# A nanobody against a lipocalin-like protein from Bacteroidota

The target was a lipocalin-like domain-containing protein from Bacteroidota, and the binder was a nanobody of 116 residues.

Target sequence: MKYLFLPGCLFFFSAMLKAQSGFPRSWEGNWKGELLWYTETGKEPKKVNMELRIRRQDTAWGWQLIYGSPSEDNRPYTLFAKDTARGHWAINEHNDIVLDQFFLAGRLSGAFTVGNTTILNTYQLQGDSLVVEFNNLQAKPLSTSGKGTAESPAVESYRVKGYQRAVLRRK

Starting nanobody: QLQLVESGGGLVQAGGSMRLSCAASGTITGLVVGWHRQAPGKQRELVAKISVFGTEYDDSVKGRFTISRDNTKNTVYLQMNSLKVEDTAVYYCAAGDRFLDEWSYWGQGTQVTVSS

Predicted complex (target, then binder):
Amino acid sequence: MKYLFLPGCLFFFSAMLKAQSGFPRSWEGNWKGELLWYTETGKEPKKVNMELRIRRQDTAWGWQLIYGSPSEDNRPYTLFAKDTARGHWAINEHNDIVLDQFFLAGRLSGAFTVGNTTILNTYQLQGDSLVVEFNNLQAKPLSTSGKGTAESPAVESYRVKGYQRAVLRRK
Amino acid sequence: QLQLVESGGGLVQAGGSMRLSCAASGTITGLVVGWHRQAPGKQRELVAKISVFGTEYDDSVKGRFTISRDNTKNTVYLQMNSLKVEDTAVYYCAAGDRFLDEWSYWGQGTQVTVSS
């Protein structure tokens, strides 16, 4: 009985598993709303209908992103677990691209670079809404600063090229 | 691997009209498609683009040019009306992901010559 999971330890493990198991199951649904896209030079945001369809599949979760309509822009991605104890997930685009995602503080977030653009995505369930955000950064630094000392470490700063936000409702 | 082929260029008198076509070898859904032009001695410039967010035009062509797409034919069109001598250029079709600042695929170009 030296290596026992005390009742408190088992309860603690159950609480951790319950917190993890809420995502992605509690996020299931057909989520619909309007995506607003802000650019550096635009006075008004561009708008498009957006859907995110989250459904349990055999070994993973459907993560279908639709912009406009399925005939206009349909991305039938899959969300799968890599290390749920650390909140590590990934989105498979089914074109040999796999994007790491991290579930932390109730948010699913990831960052990836393609060409000269770094995209930071965040998904968060807020009440009865699923909030989606994409930040588009220039991949190369805009500037560098700092002296490279302990009091003044070297810092790279980046241009923000765009921001996208949608508040999706379950339909 | 997507291939783009322009057609419809040629000689036209000022004030005339011309329609360019850009045929893609595969689906263009999910892409931004744009027409660019390069006049002699000038840099290549974006003329018009179309995506799920709609259309955008260079100020020099607004009201005269119209970009459109037919996804069932994987083809994008540029209708050019009220043509001016300064519209003379090689016109290129390009495509890429609408969230990237890069044009990943380019056509060979088609010459448009506007005579006075």

Each chain was numbered sequentially, without an antibody numbering scheme. The target's site combined strands bearing nonpolar and aromatic side chains (W37, V48, Y67, V114, I119) and charged ones (K46, D73, R75, K161) with loops around P70–E72 and G115–N116. The starting nanobody met it mainly through the binding loops CDR2 and CDR3.

Each variant was made from, and compared with, the best design so far, called the incumbent. All structures, and every gain, loss or retention of binding, were computed rather than measured.

## 1. F53S

Predicted binding for the F53S variant, altered in CDR2, was weaker than for the starting design. The phenylalanine had rested against target L35, W37 and K46–V48, whereas with serine the nanobody could not be placed reliably. A small polar side chain probably could not cover this largely nonpolar patch. F53 was retained.

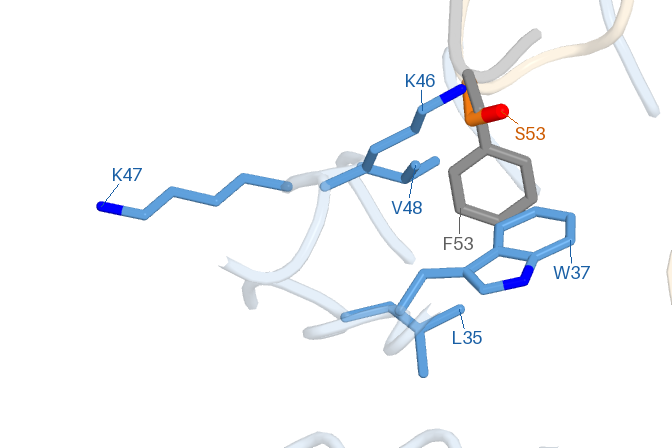
F53S, with the old side chain in gray, the new one in orange, and target L35, W37 and K46–V48 in blue. Only one of the repeated predictions is pictured each time, with dashes for its possible hydrogen bonds; some don't hold up in repeat predictions, and the text doesn't count them.

## 2. E102Q

Where E102Q was made in CDR3, modelled affinity was essentially preserved. The glutamate had touched target G115 and hydrogen-bonded to the N116 backbone. Glutamine only grazed this region, while binder T29 gained a contact with target E72. The charge and hydrogen bond appeared dispensable in this setting, but the incumbent stayed.

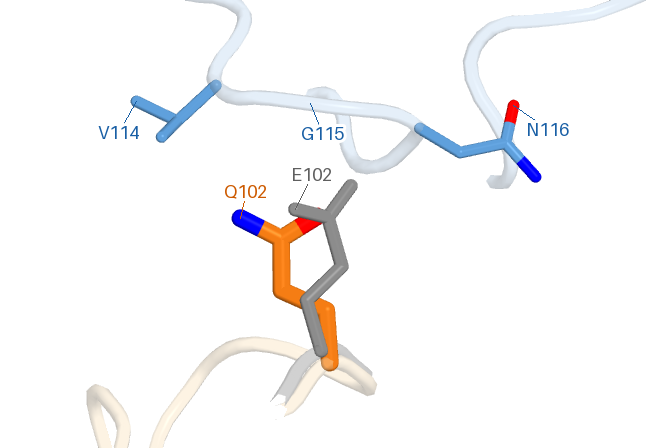
E102Q beside target V114, G115 and N116.

## 3. E102T

According to the structural model, E102T left binding about the same. The shorter threonine scarcely reached target N116 and made no bond to its backbone, again suggesting that position 102 contributed little to the starting design. The substitution was not adopted.

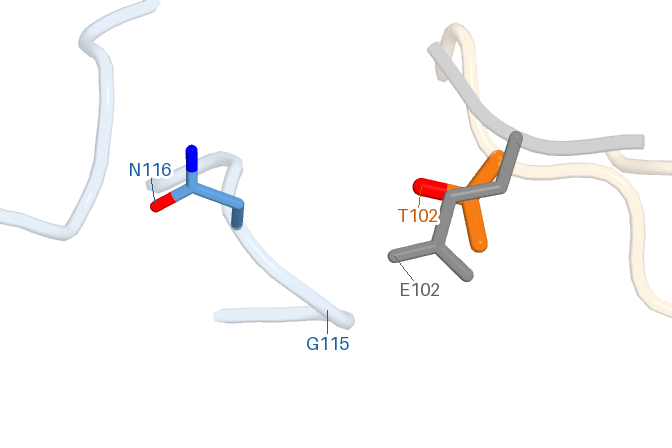
E102T near target G115 and N116.

## 4. V52M

Were the binder to take on V52M in CDR2, the expected result would be a loss of binding. Valine had nestled against target V48, Y67 and E72, and methionine yielded no dependable model of the complex. The longer side chain may have been too much for a space suited to a compact one. V52 remained.

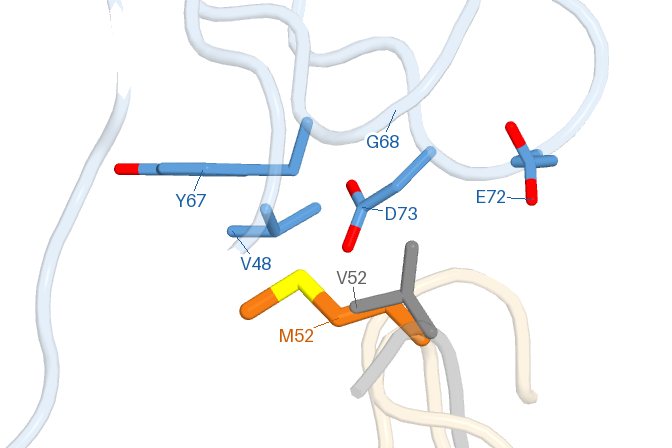
V52M among target V48, Y67, G68, E72 and D73.

## 5. T29N

Within CDR1, the T29N substitution increased predicted affinity. Threonine had only brushed target S71 and E72, but asparagine hydrogen-bonded to the backbone of P70, S71, D73 and N74 and lay against D73. Its amide, which reaches farther and can both donate and accept hydrogen bonds, seemed well matched to this exposed main chain.

Elsewhere, binder F99 gained contact with target R75, binder K49 no longer sat near the similarly charged target K46, and binder E102 lost its bond to target N116. This variant became the incumbent.

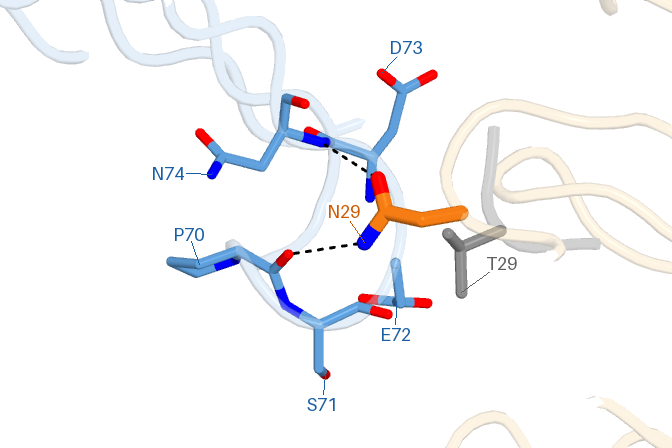
T29N alongside target residues P70 through N74.

## 6. F99Y

Computed binding for the CDR3 variant F99Y was roughly level with the incumbent. Phenylalanine had contacted target W37, Y67, R75 and Q164; tyrosine kept R75 and exchanged the others for I119. That this cost so little suggested that the ring's exact partners were not critical. The incumbent was unchanged.

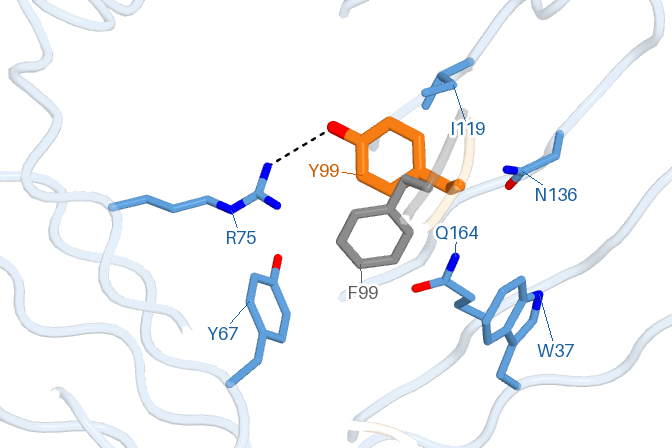
F99Y with target W37, Y67, R75, I119, N136 and Q164.

## 7. F99W

With F99W, predicted affinity was likewise preserved. Tryptophan remained against target Y67 and Q164 but gave up W37 and R75. A larger aromatic surface offered no evident advantage and was not carried forward.

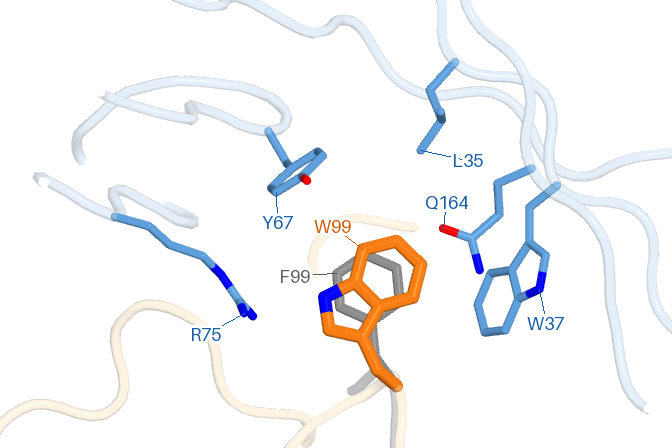
F99W with target L35, W37, Y67, R75 and Q164.

## 8. G30H

In the model, G30H in CDR1 decreased binding. Glycine had formed a main-chain hydrogen bond with the backbone of target E72, and with histidine the binding mode became uncertain. So close an approach between backbones probably left little room for a ring. G30 was kept.

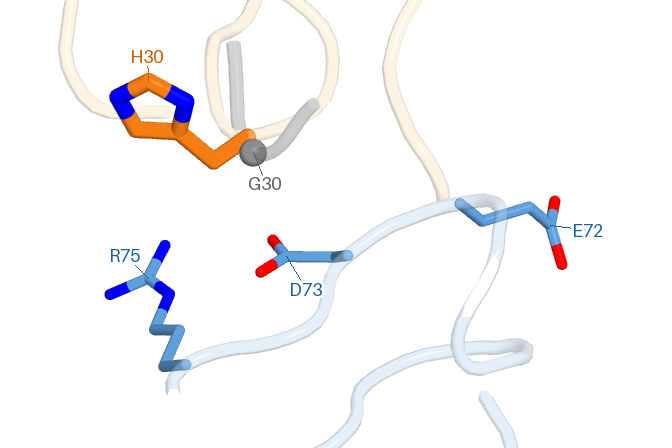
G30H near target E72, D73 and R75.

## 9. V32S

Taking on V32S in CDR1 was predicted to improve binding. Neither valine nor serine touched the target consistently, so direct contacts did not explain the gain. Binder F99 acquired a contact with target F134, however, and binder E102 recovered its bond to the target N116 backbone, which hinted at an indirect effect on the seating of CDR3. V32S joined T29N in the incumbent.

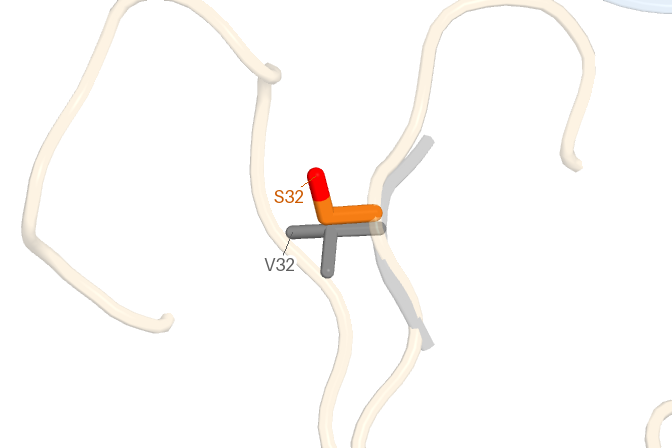
V32S, with no target residue close enough to be drawn.

## 10. N29S

The N29S substitution greatly decreased the binder's computed affinity. Asparagine had bonded to the backbone of target P70, S71 and N74 while resting on D73 and N74; serine kept only the bond to S71. Together with the poorer showing of the original threonine, this implied that a short hydroxyl side chain could not span the segment as the amide did. N29 stayed.

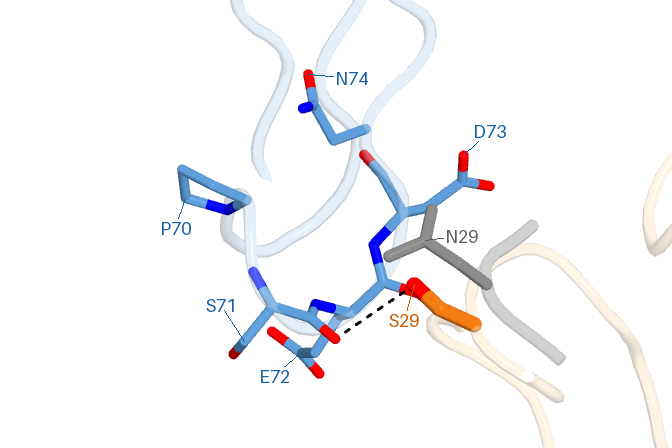
N29S alongside target residues P70 through N74.

## 11. E102Y

Modelled binding for the E102Y variant was weaker than for the incumbent. Glutamate had lain against target N116 and bonded to its backbone, whereas tyrosine found no lasting partner. The backbone of binder F99 also lost a hydrogen bond to target N136. Because uncharged glutamine and threonine had been tolerated earlier, the ring's bulk or the altered background was a likelier cause than lost charge alone. E102 was retained.

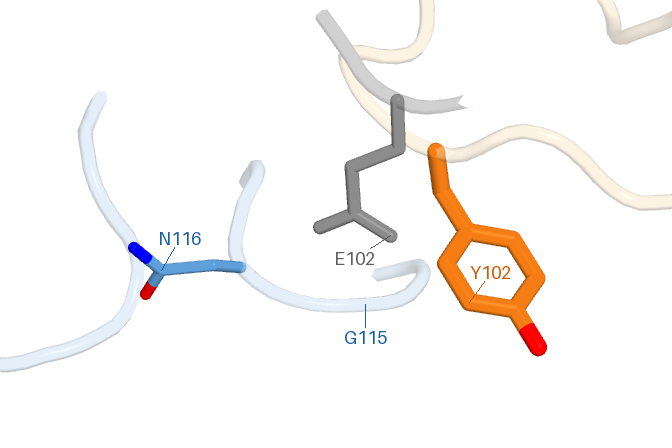
E102Y near target G115 and N116.

## 12. F53M

Where F53M was made, predicted affinity slipped. Methionine still reached target W37, K46 and V48 but missed K47. Binder R98 and F99 gained contact with target W37, while the F99 backbone lost its bond to target N136. With both serine and methionine faring worse, the patch seemed to prefer a flat aromatic ring, and F53 remained.

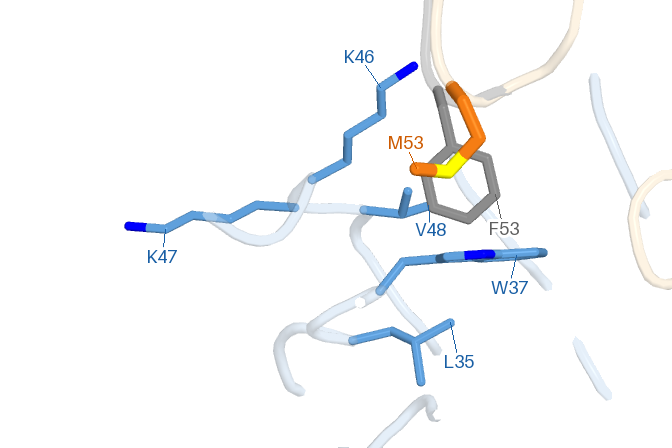
F53M against target L35, W37 and K46–V48.

## 13. F99S

According to the model, F99S increased binding to the target. Serine surrendered the ring's contacts with target Y67, R75, I119, F134 and Q164, keeping the main-chain bond to N136. Its neighbours gained, however: the backbone of binder L100 bonded to target T117, and binder E102 formed a hydrogen bond with T117 and a salt bridge with target K161.

A small residue may have let CDR3 settle into polar interactions that none of the aromatic residues had favored, although tyrosine and tryptophan were tested before V32S. F99S was carried forward with T29N and V32S.

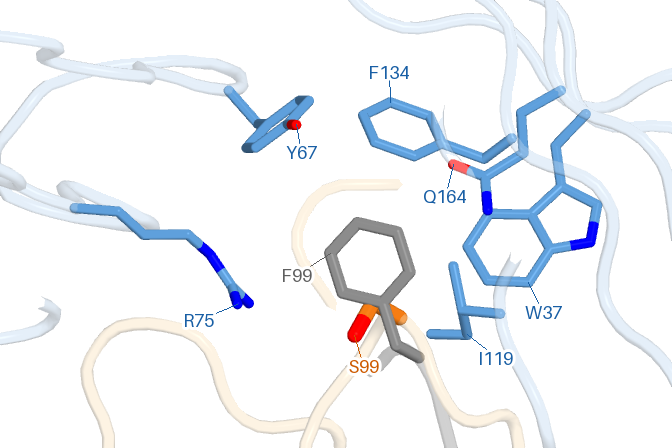
F99S with target W37, Y67, R75, I119, F134 and Q164.

## 14. D101R

Were the binder to adopt D101R in CDR3, the predicted result would be a large loss of binding. Aspartate had leaned on target W37, and the arginine variant had no well-defined placement. A longer, positive side chain may have crowded W37 or been repelled by nearby target K161, but size and charge were not tested separately. D101 was kept.

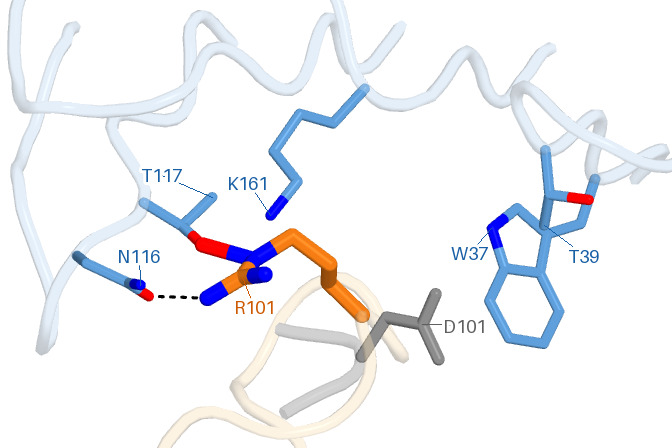
D101R with target W37, T39, N116, T117 and K161.

## 15. G30Y

Within the binder, G30Y sharply decreased expected affinity. The glycine backbone had by then bonded to target R75 as well as to the E72 main chain, and tyrosine gave no trustworthy complex. As with histidine, a bulky ring probably obstructed this close approach. The incumbent stood.

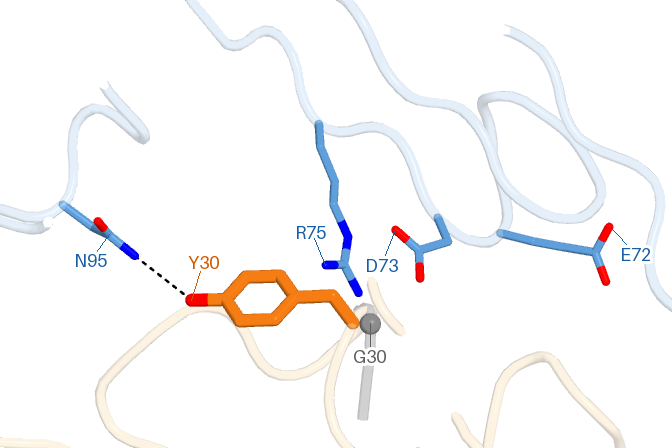
G30Y near target E72, D73, R75 and N95.

## The final design

The best design carried T29N, V32S and F99S. It was predicted to bind far better than the starting nanobody, with a confidently modelled interface.

Final nanobody: QLQLVESGGGLVQAGGSMRLSCAASGTINGLSVGWHRQAPGKQRELVAKISVFGTEYDDSVKGRFTISRDNTKNTVYLQMNSLKVEDTAVYYCAAGDRSLDEWSYWGQGTQVTVSS

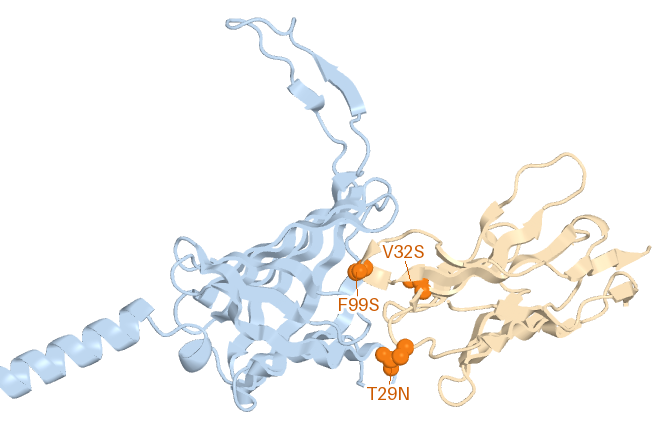
The final complex, with the target in pale blue, the binder in pale orange and the substituted side chains as orange spheres.

## What the target wanted from a binder

In CDR1, the predictions favored close recognition of the target's P70–N74 backbone, with an asparagine amide at binder position 29 and glycine at 30. Serine was preferred to valine at 32, apparently indirectly. In CDR2 they favored a compact valine at 52 and an aromatic ring at 53, against the target surface around V48.

In CDR3 they favored a small serine at 99, aspartate over arginine at 101, and glutamate at 102, which was replaceable early on but ultimately engaged target N116, T117 and K161. Binder L100 supplied nonpolar contact, and binder E56, D97 and R98 formed salt bridges with target K46, R75 and D73, respectively, although these positions were never varied.

The predictions argued against short hydroxyl side chains at binder position 29, rings at 30, methionine at 52, loss of the ring at 53, arginine at 101 and tyrosine at 102. Extensive contact alone did not make a side chain worth keeping: replacing phenylalanine with serine weakened predicted binding at 53 but strengthened it at 99.